Substitutions in a nanobody against a Flavobacterium STAS/SEC14 domain-containing protein

Target, a STAS/SEC14 domain-containing protein from Flavobacterium: MNIVITAENRDDYLFVVSKGEIESSQELAVHAGMIYEEFMKYAPKKVLIYQLETTFPTELSAYLTLVNHYIENFSNEAISAKVAVVIAEEYKEIGEFWETVCTNRGFLYHSFTDLDKAERWLLK

Starting nanobody (both chains are numbered sequentially): EVQLVESGGGLVQPGGSLRLSCTTSTSIFSLSVLGWYRQAPGKQRELVASIYGNGRAKYADSMKGRFTISRDNARNTVFLEMNNLTTEDTAVYYCNAREYLSFPLVNEYWGQGTQVTVSS

Folding the sequences together gives this model.
């Protein structure tokens, strides 16, 4: 609902900052779409999504609805960018969940709780 | 399995109006971002308008004020109201749906297109 997404096009990667409280499957979808909009403005090869100031639903049901539908209906081409996500420690399991889903789909994607580690991995 | 069915295209005189509609079969319609794109002969497909499940809408700069996008979640339908049409609006108009999960995961669907022709 009060989701703010900003982007800074740095020399080596797009730096995307997400702030706000996500409380539902609908807000998860809006959040993802807003990040996608920033990504499409620059079409970067590497993106770092900084989410330390974003709160997420902790109930897995918000995520399973989206994933089950995605799996049942998927046929799309993926983006080719390398993606690093930085998420607060209390949401580490949510980050790991999306990392598993994304890597199973062939994306270069990793979730971190430490910005420096994320940046080092992204720039390899 | 997800189908987008457009209607409402046709021939209209300059200054006229048309309302396009698109019905979708997705089970998570209210979570989808719906949009209208158009493609004139010899040109690339371009965004006209898009609308999120929460009602957040975006318009291409050249269409703002003349076109209005809206959605009816109960009927799984997205609309494009087009007013003050000119010959430059002649194109095939395509319905689009994007089902975002978590960046970068998305499913995208397109309709078959509906022709809009503006001529006297």

All structures and outcomes below were computed, and none was confirmed by experiment.

Step 1. P104M and N107F altered the binder's CDR3, where Pro104 had packed against target Ile79, Phe107 and Tyr109, and Asn107 had rested on Tyr70 and Phe74 while hydrogen-bonding to the Tyr70 backbone. According to the structural model, the pair greatly decreased binding. The binder could no longer be placed reliably. Losing proline's rigidity or asparagine's hydrogen bond may have been responsible, and the starting design remained the running best.

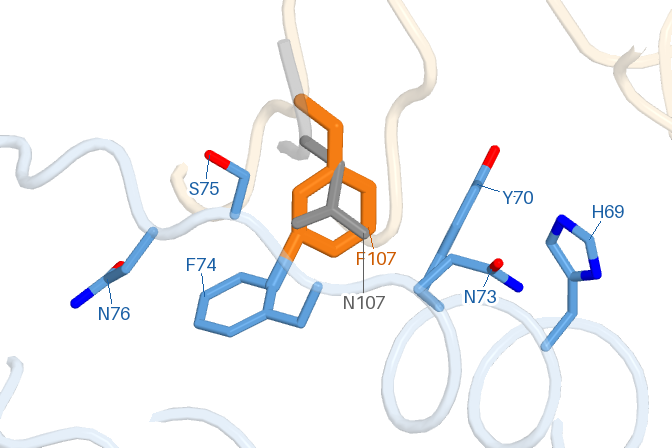
N107F near target Tyr70 and Phe74, with the old side chain gray, the new one orange and target residues blue. Dashes in these pictures mark polar contacts in a single prediction; a bond that most other predictions lack is treated as absent in the text.

Step 2. E99L and V106P replaced CDR3 Glu99, which had packed against and hydrogen-bonded to target His69, and Val106, which had touched target Tyr36. For predicted binding, the pair was very harmful and was discarded. No dependable pose emerged. Proline restricts the backbone and may have distorted the loop, although the two effects were not separated.

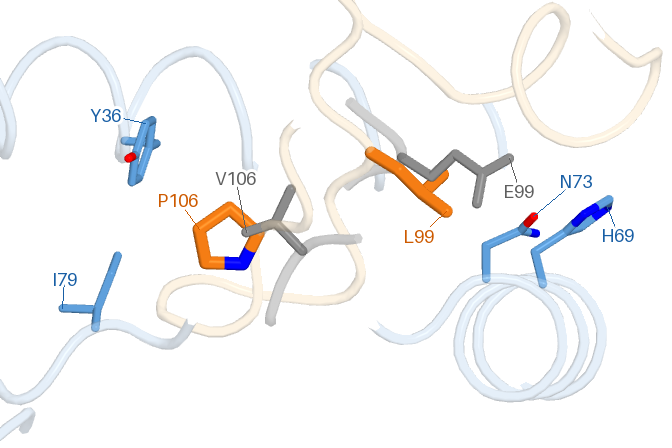
V106P and E99L with target Tyr36 and His69.

Step 3. I28W and L34M changed CDR1, where Ile28 had packed against target His69 and Leu34 had made no stable target contact. With both made, the binder was predicted to grip more tightly, and it became the running best. Trp28 spread across target Thr65, Leu66 and His69 and hydrogen-bonded to His69, while binder Ser27 lost its bond to that residue. The broad indole ring plausibly covered this helix better, but Met34, though still without steady contact, may have helped indirectly.

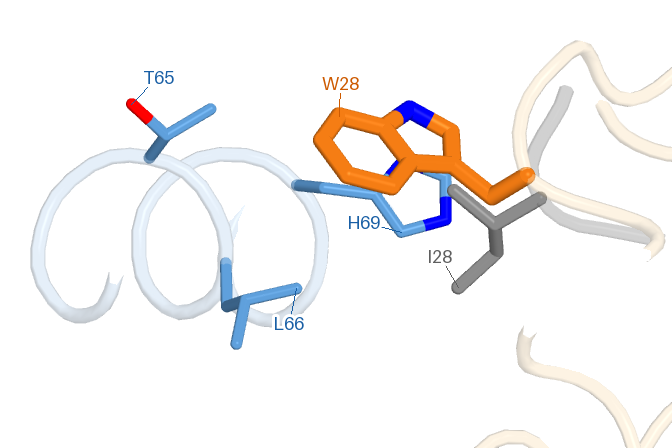
I28W with target Thr65, Leu66 and His69.

Step 4. V106L lengthened a CDR3 side chain that lay against target Tyr36 and Glu77 in the running best. In the structural model, it decreased binding and was not kept. Leu106 retained only Tyr36, and the backbone of binder Gly53 lost its hydrogen bond to target Gln26. The compact valine probably fitted this site better.

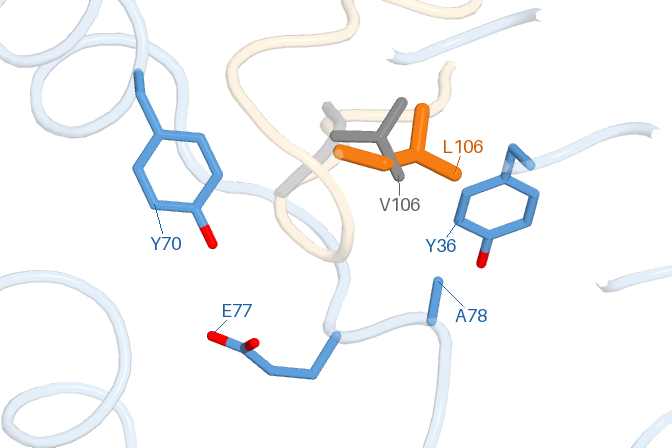
V106L with target Tyr36, Tyr70 and Glu77.

Step 5. G53A was combined with V106L. Gly53, in CDR2, had hydrogen-bonded through its backbone to target Gln26, and Val106 had touched target Tyr36 and Glu77. For computed binding, the combination was very harmful and was dropped. Ala53 kept the bond and packed against Gln26, but Leu106 again lost Glu77, and binder Tyr52 lost its hydrogen bond to the target Met34 backbone. The decline exceeded that of V106L alone, suggesting a further cost from alanine.

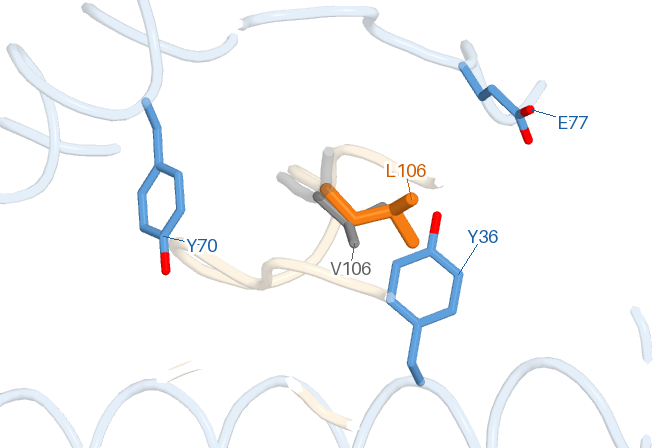
V106L with target Tyr36, Tyr70 and Glu77.

Step 6. G53R and N54V replaced CDR2 Gly53, the backbone partner of target Gln26, and Asn54, which had grazed target Met1, Gln26 and Val30. With these made, the binder was expected to grip more loosely than the running best, which was retained. Arg53 only brushed Val30, and Val54 had no lasting contact. CDR3 gained some contacts, but the hydrogen bonds from binder Ser30 and position 53 to Gln26 disappeared, as did that from Trp28 to His69. The bulky arginine may have shifted the binder.

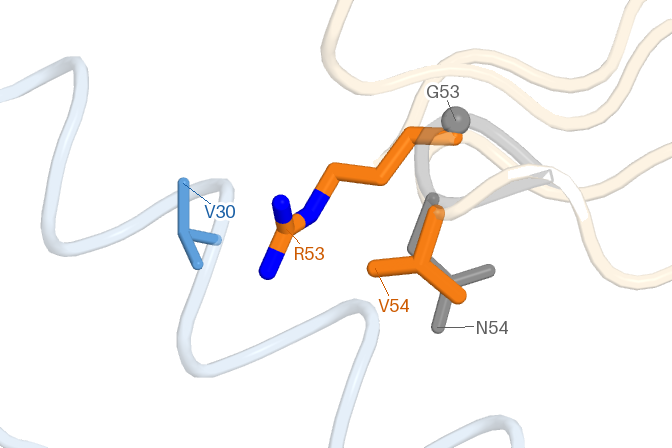
G53R and N54V near target Val30, with the old binder laid onto the new pose.

Step 7. G53A alone added a methyl group where the binder's backbone bonded to target Gln26. According to the model, it decreased binding, so glycine stayed. Ala53 preserved the bond and added packing on Gln26, yet binder Tyr52 again lost its bond to the target Met34 backbone. Together with the arginine variant, this suggested that the position needed glycine's small size or backbone freedom.

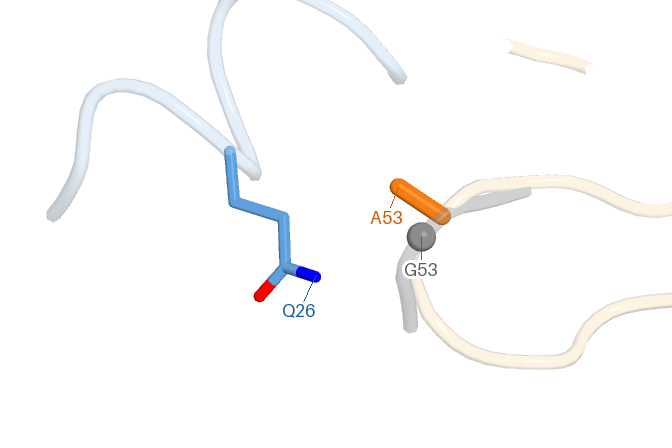
G53A with target Gln26.

Step 8. E99L, now alone, replaced the CDR3 glutamate that had packed against and hydrogen-bonded to target His69. For predicted binding, it was beneficial and entered the running best. Leu99 kept the packing without the bond. Binder Trp28 also lost its His69 bond and Thr65 contact, so the contacts did not explain the gain. Leucine may have avoided the cost of partly burying a charge. The result pointed to V106P as the likelier problem in step 2.

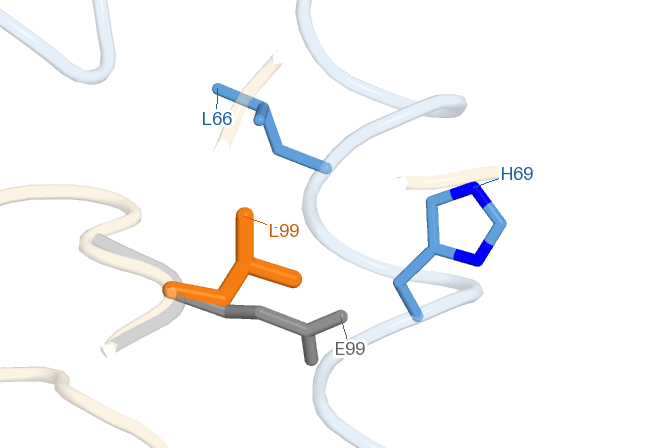
E99L with target Leu66 and His69.

Step 9. R56Y and L99I replaced CDR2 Arg56, by then only skimming target Met34, and CDR3 Leu99, which rested on target His69. With both made, the modelled grip was far looser than that of the running best, and neither was kept. Tyr56 found no steady partner, Ile99 still touched His69, and binder Tyr52 lost its bond to the target Gly33 backbone. Either the lost positive charge near target Glu37 or isoleucine's different shape could have mattered.

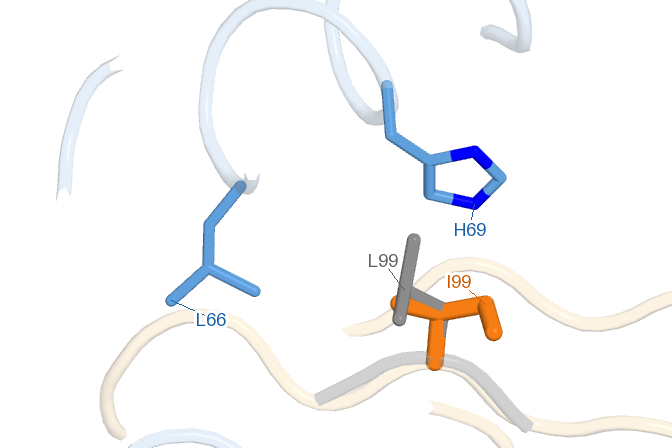
L99I with target Leu66 and His69.

Step 10. S27L was paired with L99I. CDR1 Ser27 had lightly touched target His69, and Leu99 had packed against it. In the structural model, the pair greatly decreased binding and was rejected. Leu27 made no stable contact, Ile99 stayed on His69, and binder Trp28 even regained its Thr65 contact and His69 bond. The contacts offered little explanation. Both large losses with L99I suggested that branching next to the backbone suited position 99 poorly, although it was never tested alone.

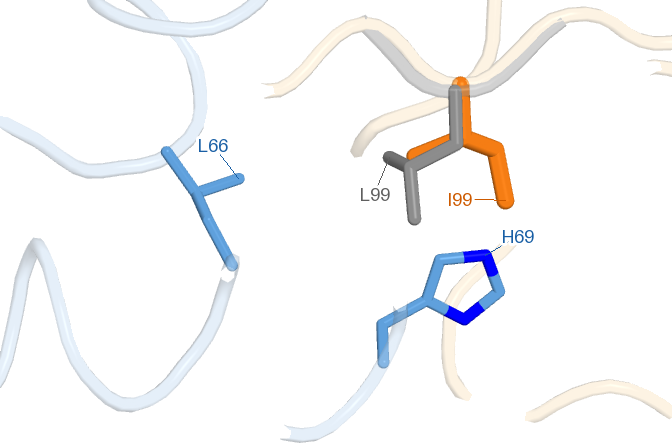
L99I with target Leu66 and His69.

Step 11. F103Q replaced the CDR3 phenylalanine that had sat among target Ile35, Tyr36 and Phe39 on a helix, Val47, Ile49 and Val83 on strands, and Ile79 on a loop. For computed binding, it was very harmful, and phenylalanine was retained. Gln103 reached only Ile35, Phe39 and Ile49, and binder Leu105 lost target Trp98. The polar amide probably underfilled this hydrophobic pocket and lacked hydrogen-bond partners there.

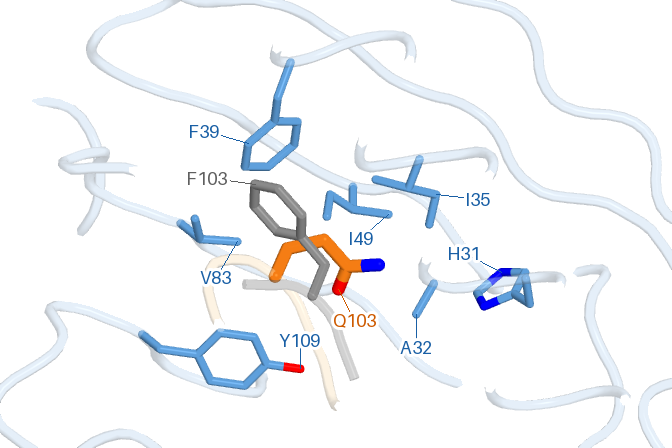
F103Q with target Ile35, Phe39, Ile49 and Val83.

Step 12. V33T and L101I changed CDR1 Val33, which had no steady target contact, and CDR3 Leu101, which had packed against target Leu66, Tyr70 and Trp98. Once they were made, the binder was predicted to grip more tightly, and both were carried forward. Ile101 kept those partners and added Val67, while Thr33 made no stable contact and binder Tyr52 lost its bonds to the target Gly33 and Met34 backbones. Isoleucine may have fitted the hydrophobic patch more closely, but its share of the gain was not isolated.

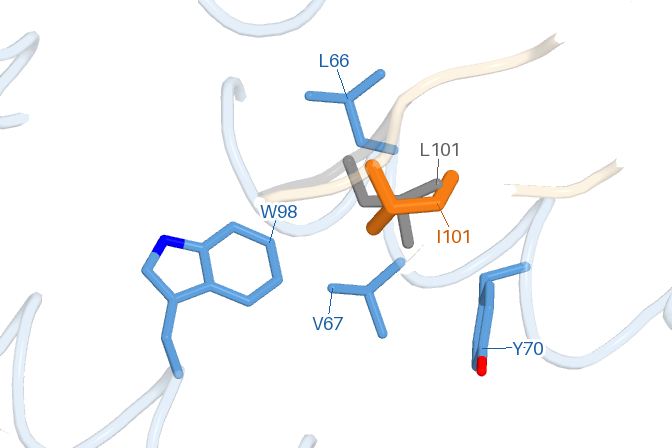
L101I with target Leu66, Val67, Tyr70 and Trp98.

Step 13. W28E exchanged the CDR1 tryptophan lying on target His69 for an acidic residue. According to the model, it decreased binding and was not adopted. Glu28 still touched His69 and binder Tyr52 recovered its bonds to the target backbone, but binder Ile101 lost target Val67. Consistent with step 3, a large aromatic face appeared to suit this position better than a smaller side chain.

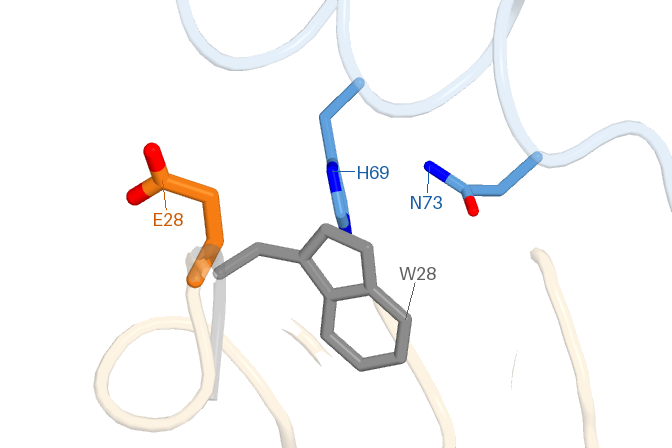
W28E with target His69 and Asn73.

Step 14. S102Y and L105W enlarged CDR3 Ser102, which had touched target Trp98, and Leu105, which had packed against target Tyr70, Cys102 and Phe107. For predicted binding, the pair was harmful and was set aside. Tyr102 kept Trp98 and added packing and a hydrogen bond with target Tyr109, while Trp105 traded Cys102 for target Val101 and Arg105. Despite these additions, one or both rings may have been too bulky for the loop to seat well.

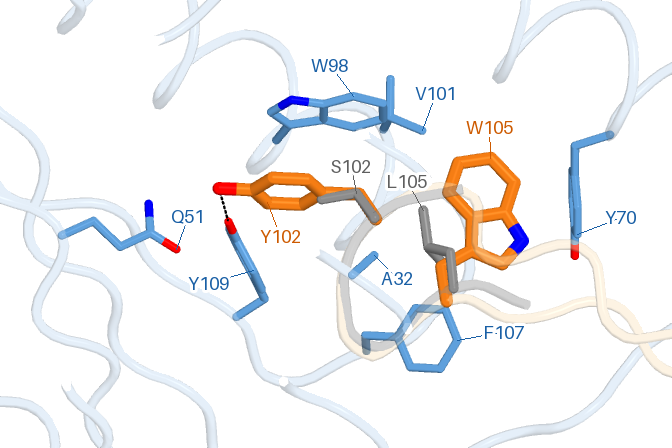
L105W and S102Y with target Tyr70, Trp98, Val101, Phe107 and Tyr109.

Step 15. L31M replaced the CDR1 leucine resting on target Ser25 and Gln26. With it, the binder was expected to grip about as tightly as the running best, so leucine stayed. Met31 kept both contacts and reached target Thr65. The site seemed to accept either hydrophobic side chain.

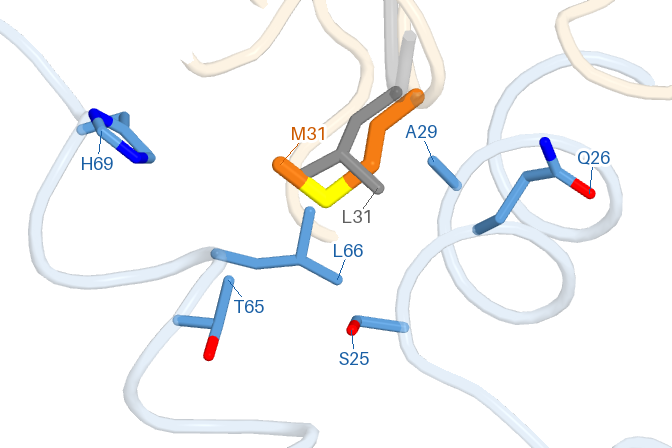
L31M with target Ser25, Gln26 and Thr65.

Step 16. S30H changed a CDR1 residue whose backbone had hydrogen-bonded to target Gln26. In the structural model, it left binding essentially unaffected and was not kept. His30 made the same bond, which presumably depended little on the side chain.

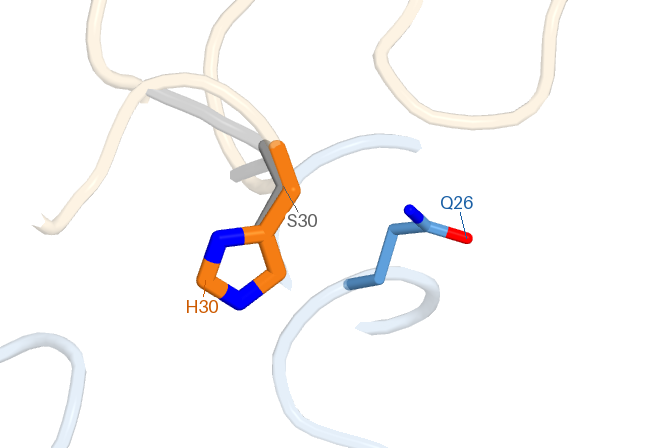
S30H with target Gln26.

The best design overall came from step 12 and carried I28W, V33T, L34M, E99L and L101I. It had a confidently modelled interface and was predicted to bind far better than the starting nanobody.

Final design: EVQLVESGGGLVQPGGSLRLSCTTSTSWFSLSTMGWYRQAPGKQRELVASIYGNGRAKYADSMKGRFTISRDNARNTVFLEMNNLTTEDTAVYYCNARLYISFPLVNEYWGQGTQVTVSS

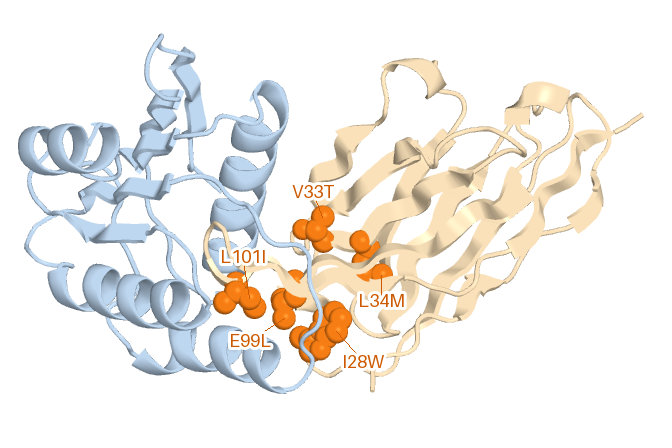
The final complex, with the target pale blue, the binder pale orange and side chains that differ from the start as orange spheres.

The predictions favored a largely hydrophobic CDR3, anchored by Phe103 in the target pocket bounded by Ile35, Phe39, Ile49 and Val83. Around it, they favored isoleucine at 101 (tested only with Thr33) against target Leu66, Val67, Tyr70 and Trp98, and compact valine at 106 against target Tyr36. Ser102, Pro104, Leu105 and Asn107 were best retained, on evidence from paired substitutions only. Against target His69, the model preferred a broad aromatic at 28 and leucine at 99.

Target Gln26 took backbone hydrogen bonds from binder positions 30 and 53, the first tolerating serine or histidine and the second favoring glycine. Leucine or methionine served at 31. Binder Tyr100 lay along the target helix from Ala29 to Tyr36, and binder Tyr52 and Lys58 formed a hydrogen bond and a salt bridge, respectively, with target Glu37, although these positions were never varied.

The predictions argued against a polar residue at 103, glutamate at 28 or 99, a side chain at 53 and leucine at 106. Less certainly, they disfavored isoleucine at 99, proline at 106 and bulky aromatics at 102 and 105 together.